# Mutating an antibody against a chitin-binding type-3 domain-containing protein

The target is a chitin-binding type-3 domain-containing protein from Pseudomonadota.

Target sequence (residues unprefixed): MNLEELIAKTCVIGVSYFDTNGELMKQTQFAGQVLKVDAELGITVQLRHTDTSVQQADFIVPPNLDAWFKAPPGHYKHAPSGVDMENPDYLVTWNVYRTQENKPEGQHEWWEWVPNTERPQVGQDAGAG

Starting antibody Fv (heavy chain H:, light chain L:, each numbered sequentially): VH: QVQLVQSGAEVKKPGASVKVSCKASGYTKGTYIINWVRQATGQGLEWMGWMFSSKDYTGYAQKFQGRVTMTRNTSISTAYMELSSLRSEDTAVYYCARADARNPYSPNGAFDVWGQGTTVTVSS VL: QSVLTQPPSVSAAPGQKVTISCSGSSSLFEFDDIYWYQQLPGTAPKLLIYSDDGRASGIPDRFSGSKSGTSATLGITGLQTGDEADYYCGTGHIILNGPPVFGGGTKLTVL

The predicted pose of the binder on its target:
């Protein structure tokens, strides 16, 4: 699979955020459709939220396909996150770690993205590491 | 020192378009992320979207999707924001600002360098 | 909600200390760094404080930032007439959780 094959595909994205001590801070989910891809700049997802009054910017994830798994057919729903998607093409799971290292001004990488390479289970959030 | 210099003030009629430029100088480190933020008189700051300096890669706030286009001319280190179908409520100062981040998926809210602003007046 | 709330105005005399508060939801403050900007009359915003308590380059140490629970605070000591400005708090979550959020701003008057 290459990046360009993701364009127009639908996905449910699970993100687990960890602090500088490796402690889980937050878990959330997003649902959307891939708008565009770039091998350096990432994969842009236009988000879909069940509450249409919620304004969301496009969501970008790193261009690493190891986090992408074909979704089993089904209805993927997580009300707290506004996720309600029938038969998404992919499930995507990331572990995101707060960094401590300083970088040159304007070039900081405030979060380190680590793909969760285990196949997600249907109807479950990713657990704490 | 990185500086962002914007084009001059514009007066427009409702229904017209405006294209604001933002030229970067002093930057030697390749790709950076330019954000556009506007401010109506006596109001707060409103984020409009971001774009990369080197590639046609953008993200727009939902409020402006369909009316805003962000482009660039990399040979002269210049970013552009064009807003179409102008209304009186689009009267504002429009700022470009650099995000303090190398890439869009390592988030930060620090806009560490700001342009001087471009006043756009939409009058009937 | 993700809305950041600031008092609309504060005032103090030259030489005094002033604090400006910024409050929001616990989820926002647990995850997002808080930034502070100064906007002098007729000028663009200028970054004062990054990552809750870090001073931006060239900012004197009489400006300080802190964050606790659901509140962030900008402190200014040794107040000068040139500090009269609007001050905005904001978050840095451009990409992960939605658009950047700014507070409504606080007008500082130096009497």
């Amino acid at each position: 699979m290459n990046l360009e094959e993701l364009i127009a595909k639908t996905c449910v994205i699970g993100v687990s955020y960890f602090d500088t001590n490796g402690e889980l801070m937050k878990q959330t989910q997003f649902a959307g459709q891939v708008l565009k891809v770039d091998a350096e700049l990432g994969i842009t997802v236009q988000l879909r939220h069940t509450d249409t009054s919620v304004q969301q910017a496009d969501f970008i994830v790193p261009p690493n396909l190891d986090a992408w798994f074909k979704a089993p057919p089904g209805h993927y729903k997580h009300a707290p996150s506004g996720v309600d998607m029938e038969n998404p093409d992919y499930l995507v799971t990331w572990n995101v770690y707060r960094t401590q290292e300083n970088k040159p001004e304007g070039q900081h990488e405030w979060w380190e993205w680590v793909p969760n390479t285990e196949r997600p289970q249907v109807g479950q959030d990713a657990g704490a590491g | 020192q990185v500086q962002l210099v914007q084009s001059g003030a514009e007066v427009k009629k409702p229904g017209a378009s405006v294209k604001v430029s933002c030229k970067a100088s002093g930057y030697t480190k390749g790709t950076y992320i330019i954000n556009w933020v506007r401010q109506a008189t006596g109001q707060g700051l409103e984020w409009m979207g971001w774009m990369f300096s080197s590639k046609d890669y953008t993200g727009y706030a939902q409020k402006f999707q369909g009316r805003v286009t962000m482009t660039r001319n990399t040979s002269i280190s210049t970013a552009y924001m064009e807003l179409s179908s102008l209304r009186s409520e689009d009267t504002a100062v429009y700022y470009c600002a650099r995000a303090d981040a190398r890439n869009p998926y390592s988030p930060n809210g620090a806009f560490d360098v700001w342009g001087q602003g471009t006043t756009v007046t939409v009058s009937s | 909600q993700s809305v950041l709330t600031q008092p609309p105005s504060v005032s103090a005399a030259p030489g005094q200390k002033v604090t400006i508060s910024c409050s929001g939801s616990s989820s926002l403050f647990e995850f997002d760094d808080i930034y502070w900007y100064q906007q002098l009359p007729g000028t663009a915003p200028k970054l004062l404080i990054y990552s809750d308590d870090g001073r931006a380059s060239g900012i004197p140490d009489r400006f300080s930032g802190s964050k606790s629970g659901t509140s962030a605070t900008l402190g200014i000591t040794g107040l000068q007439t040139g500090d009269e400005a609007d001050y905005y708090c904001g978050t840095g979550h451009i990409i992960l959780n939605g658009p950047p959020v700014f507070g409504g701003g606080t007008k500082l008057t130096v009497l």

All structures and binding changes here are computational predictions, not experimental observations.

## H:Lys29 to His, H:Trp50 to Tyr, H:Asn103 to Tyr

What does a new ring in each heavy-chain CDR do? This step is predicted to weaken binding, so the starting design remains the parent sequence. Beforehand, H:Trp50 rests on Ile60, while H:Lys29 and H:Asn103 graze Gln107 and Glu109. Shrinking the tryptophan may cost hydrophobic contact, but the variant has no reliable pose to confirm this.

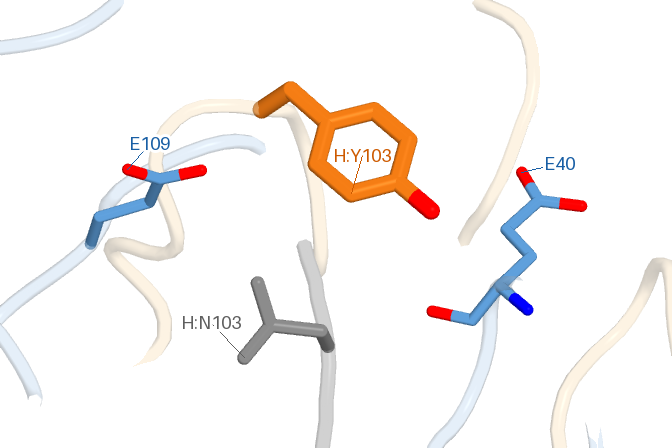
H:Asn103 to Tyr on the earlier pose, with the old side chain gray, the new orange, and target Glu40 and Glu109 blue. Dashes in these pictures mark polar contacts in a single prediction; the text counts only contacts that most of the models share.

## H:Tyr105 to Trp, L:Ile95 to Val

What about a larger aromatic in CDR-H3 and a smaller aliphatic in CDR-L3? The pair is predicted to strengthen binding and is carried forward.

H:Trp105 keeps the tyrosine's contacts with Leu41, Ile60, Val61, Pro62, Pro63 and Trp113, including a backbone hydrogen bond to Trp113, and adds Gly42. Its broad indole plausibly covers this nonpolar patch better. As the antibody shifts, L:Val95 trades faint contact with Phe59 and Ile60 for packing and a backbone hydrogen bond with Tyr17, and H:Asn103 hydrogen-bonds to Glu109. Either mutation could be responsible.

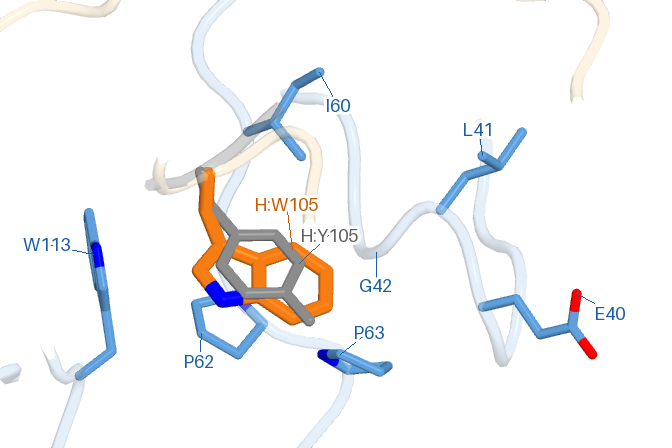
H:Tyr105 to Trp, with Leu41, Gly42, Ile60, Pro62, Pro63 and Trp113.

## H:Asp100 to Pro, H:Gly109 to Asn, L:Asn97 to Gln

How does the antibody fare with a less flexible CDR-H3 and a longer amide in CDR-L3? It is predicted to bind more tightly and becomes the parent sequence.

Where L:Asn97 brushes Phe59 and Ile60, glutamine lies against both and hydrogen-bonds to the Ile60 backbone, suggesting that reach matters. H:Pro100 gives up a backbone hydrogen bond to Trp110 and only grazes Gly106; H:Asn109, like the glycine, makes no lasting contact. A shift also brings L:Ile94 onto Trp111, so credit cannot be assigned to one mutation.

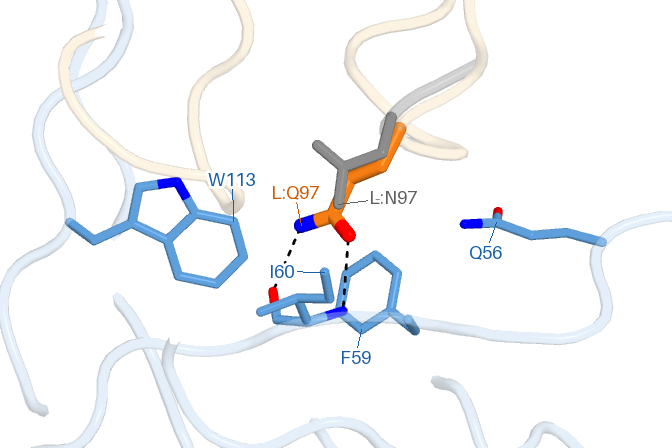
L:Asn97 to Gln, with Gln56, Phe59, Ile60 and Trp113.

## L:Phe31 to Trp, L:Gln97 to Phe

What follows from more aromatic bulk in CDR-L1 and CDR-L3? It is predicted to be severely damaging and is dropped. In the parent sequence, L:Phe31 contacts Tyr17, Met25, Lys26 and Trp111, and its backbone bonds to Arg98. The variant cannot be placed confidently, but tryptophan may crowd that site, and phenylalanine cannot supply the side-chain hydrogen bond of L:Gln97.

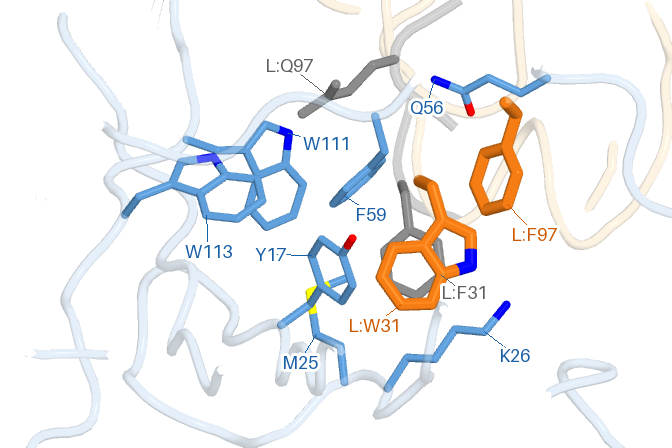
L:Phe31 to Trp and L:Gln97 to Phe on the earlier pose, with Tyr17, Lys26, Phe59 and Trp111.

## H:Phe52 to Ile, H:Trp105 to Met, L:Ile94 to Leu

Suppose CDR-H2 and CDR-H3 each exchange a ring for a chain, while CDR-L3 takes leucine? This is expected to hurt badly, and the parent sequence stands. The original residues cover Leu41, the Ile60 patch and Trp111, respectively. No dependable pose emerges, though flexible methionine seems a poor substitute for a flat indole.

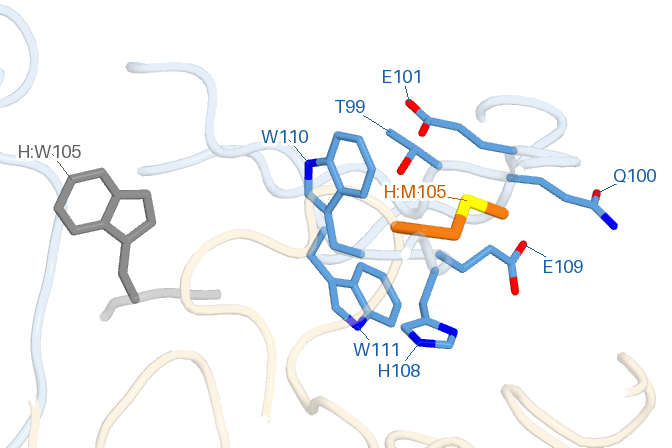
H:Trp105 to Met on the earlier pose, with His108, Glu109, Trp110 and Trp111.

## H:Ser106 to Trp, L:Tyr50 to His, L:Ser57 to Tyr

How do new rings in CDR-H3, the light framework and CDR-L2 perform? They are predicted to weaken binding and are discarded.

Both light-chain positions gain partners: L:His50 hydrogen-bonds to Trp110, and L:Tyr57 meets Asn102, Lys103 and Pro104. However, H:Trp106 loses serine's hydrogen bonds to Trp113 and the Trp111 backbone, and the shifted heavy chain loses some packing against Leu41 and Ile60. These central losses appear to outweigh the gains.

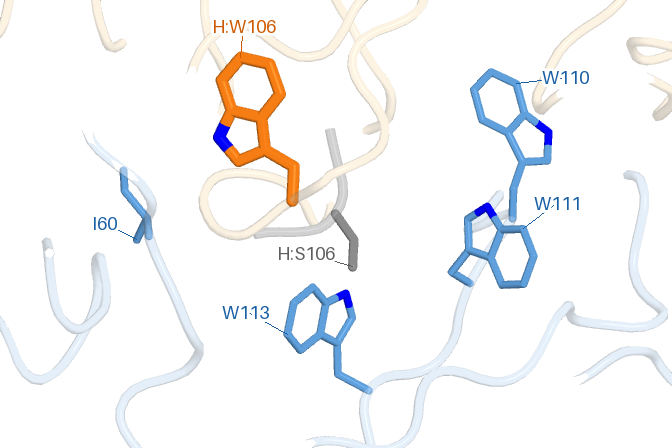
H:Ser106 to Trp, with Ile60, Trp110, Trp111 and Trp113.

## H:Pro104 to Ser, L:Leu96 to Asn, L:Gln97 to Met

What if polar groups are redistributed across CDR-H3 and CDR-L3? The variant is predicted to bind more weakly and is set aside. H:Ser104 retains proline's contacts with Leu41 and Ile60 and adds a hydrogen bond to the Leu41 backbone. L:Asn96 exchanges a backbone bond to Gln56 for contact with Phe59. L:Met97 lets go of Phe59 and Ile60, perhaps the costliest change.

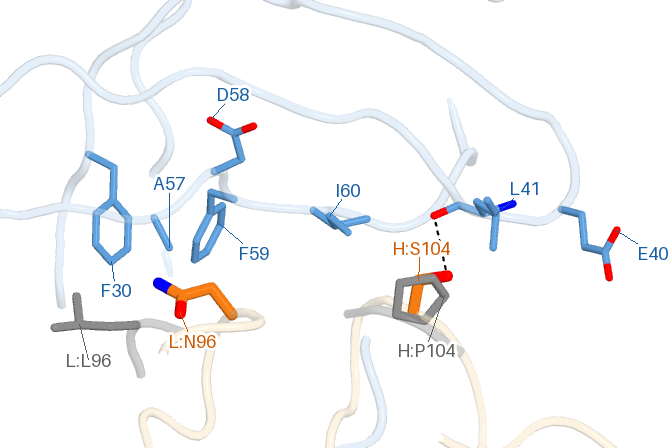
H:Pro104 to Ser and L:Leu96 to Asn, with Leu41, Phe59 and Ile60.

## H:Trp105 to Phe, L:Ile94 to Tyr

And a smaller aromatic in CDR-H3, with an added one in CDR-L3? This step is predicted to weaken binding sharply, so neither stays. Phenylalanine may underfill the Ile60 patch, or tyrosine may fit poorly where L:Ile94 meets Trp111. Without a trustworthy pose, both remain conjecture.

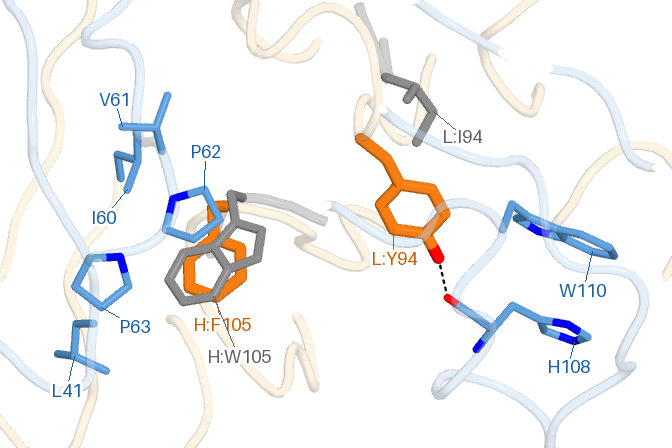
H:Trp105 to Phe and L:Ile94 to Tyr, with Leu41, Ile60, Pro62 and Trp110.

## L:Phe31 to Tyr, L:Val95 to Phe

What do an extra hydroxyl in CDR-L1 and a ring in CDR-L3 bring? They are predicted to be highly damaging, leaving the parent sequence unchanged. L:Tyr31 keeps only Lys26 among its partners, and L:Phe95 merely skims Tyr17, where valine packs. The shifted antibody gains a salt bridge from H:Arg102 to Glu109 but loses the H:Ser106 bond to Trp111.

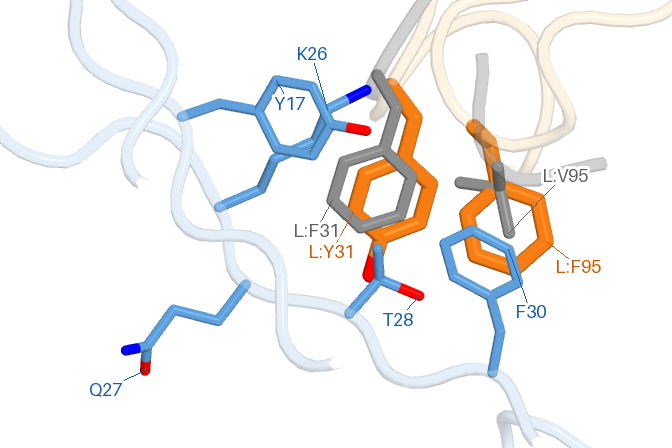
L:Phe31 to Tyr and L:Val95 to Phe, with Tyr17, Lys26 and Phe30, and the old binder laid onto the new pose.

## H:Arg102 to Trp, H:Asp112 to Ser

What happens when CDR-H3 sheds two charges? The mutations are expected to hurt and are not kept. Neither original residue contacts the target steadily, and afterward only H:Ser112 brushes Glu105. The contacts do not explain this result.

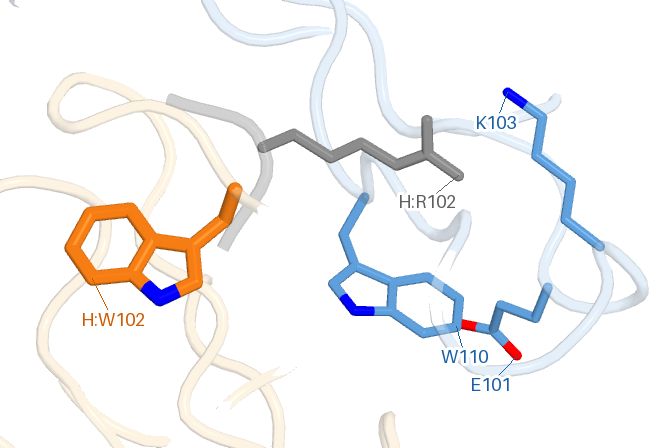
H:Arg102 to Trp, with Glu101, Lys103 and Trp110.

## H:Pro104 to Ile, H:Ser106 to Phe

How about flanking H:Trp105 with larger hydrophobic residues? The variant is predicted to bind far more weakly and is rejected. Its placement is uncertain, but it loses the proline that meets Leu41 and Ile60 and the hydroxyl that bonds to Trp111 and Trp113. Both may help seat the loop.

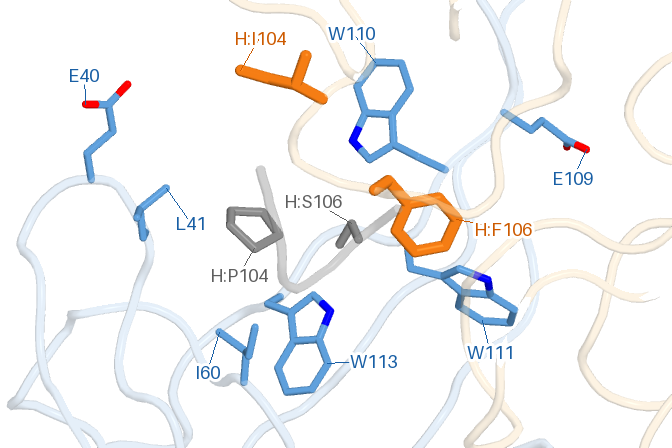
H:Pro104 to Ile and H:Ser106 to Phe on the earlier pose, with Leu41, Ile60, Trp111 and Trp113.

## H:Lys55 to Leu, L:Phe31 to Tyr

What if the CDR-L1 tyrosine comes with a leucine in CDR-H2? This combination is predicted to be advantageous and becomes the parent sequence.

H:Leu55 gives up lysine's Asp38 salt bridge and Glu40 contact but stays against Leu41, a suitably nonpolar partner. L:Tyr31 again keeps only Lys26. The pose shifts: H:Phe52 and H:Tyr57 leave Leu41, H:Pro100 and H:Asp112 engage His108, and H:Arg102 pairs with Glu101. These new contacts may explain the gain. Tyrosine's earlier setback therefore probably reflects L:Phe95 or that particular pairing.

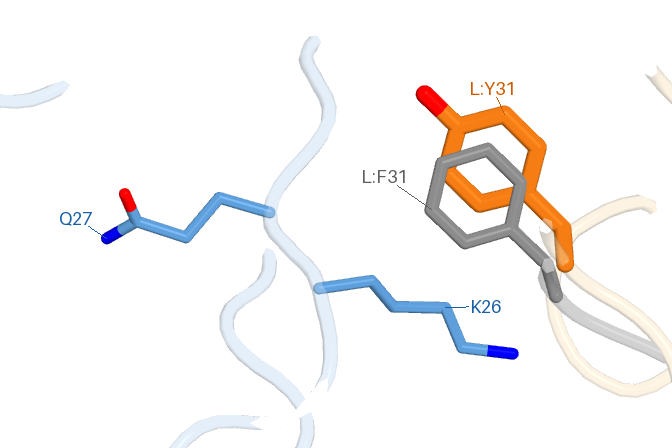
L:Phe31 to Tyr, with Lys26 and Gln27, and the old binder laid onto the new pose.

## H:Pro104 to Tyr, L:Tyr50 to Leu

What comes of adding a tyrosine to CDR-H3 and removing one from the light framework? This is expected to hurt greatly, and both mutations are dropped. No reliable pose results. Replacing H:Pro104 may disturb the turn over Leu41 and Ile60, while leucine may not reproduce the contacts of L:Tyr50 with Gln107 and Glu109.

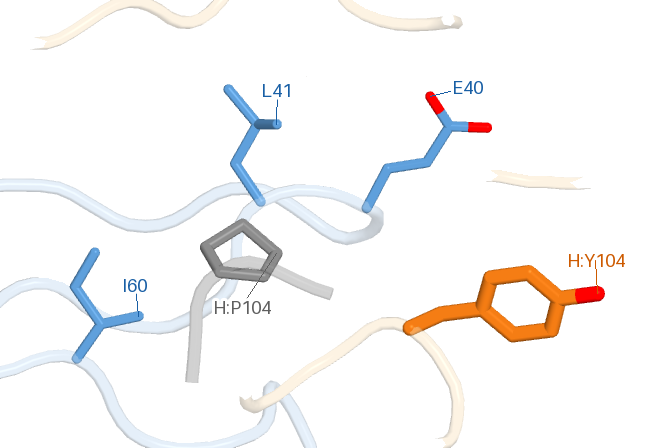
H:Pro104 to Tyr on the earlier pose, with Glu40, Leu41 and Ile60.

## L:Leu28 to Asp, L:Asp33 to Ser

What does moving a negative charge along CDR-L1 do? It is predicted to strengthen binding, and both mutations stay.

L:Leu28 has no steady partner, whereas aspartate forms a salt bridge with Lys26. L:Asp33 pairs with Arg98 but sits near the negative Glu109; neutral serine hydrogen-bonds to both, presumably relieving repulsion. L:Tyr31 also picks up Met25. The two mutations' contributions cannot be separated.

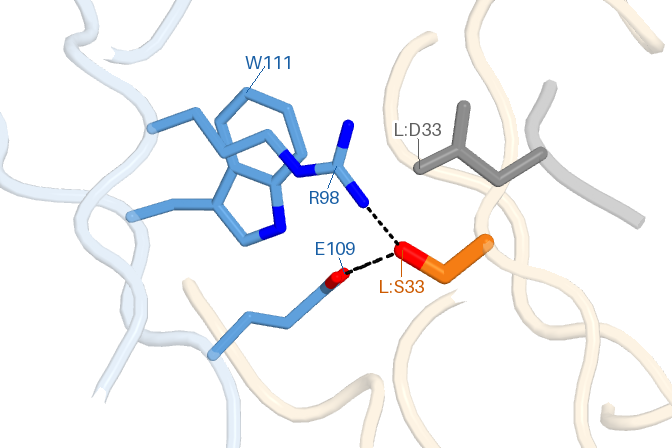
L:Asp33 to Ser, with Arg98, Glu109 and Trp111.

## The resulting design

That last variant is the best overall. It is predicted to bind far more tightly than the start, with moderate confidence in the modelled interface.

Final sequence: VH: QVQLVQSGAEVKKPGASVKVSCKASGYTKGTYIINWVRQATGQGLEWMGWMFSSLDYTGYAQKFQGRVTMTRNTSISTAYMELSSLRSEDTAVYYCARAPARNPWSPNNAFDVWGQGTTVTVSS VL: QSVLTQPPSVSAAPGQKVTISCSGSSSDFEYDSIYWYQQLPGTAPKLLIYSDDGRASGIPDRFSGSKSGTSATLGITGLQTGDEADYYCGTGHIVLQGPPVFGGGTKLTVL

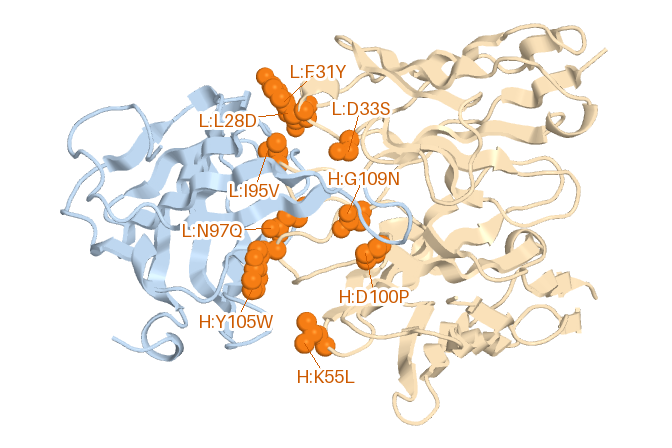
The final complex, with the target pale blue, the binder pale orange and mutated side chains as orange spheres.

So what does this target want? The predictions favor a broad aromatic, H:Trp105, on the hydrophobic patch around Leu41, Ile60 and Trp113, flanked by rigid H:Pro104 and small, hydrogen-bonding H:Ser106. In CDR-L3, they favor the long amide of L:Gln97 reaching the Ile60 backbone, with aliphatic L:Ile94 and L:Val95 near Tyr17.

Around this core, they favor matching local chemistry: nonpolar H:Leu55 against Leu41, aromatic L:Tyr31 against Met25 and Lys26, acidic L:Asp28 beside Lys26, and neutral L:Ser33 between Arg98 and Glu109.

They argue against shrinking H:Trp105, enlarging its neighbors, making L:Gln97 nonpolar, or replacing L:Ile94 or L:Val95 with aromatics. Because every step combines mutations, each of these preferences remains an inference.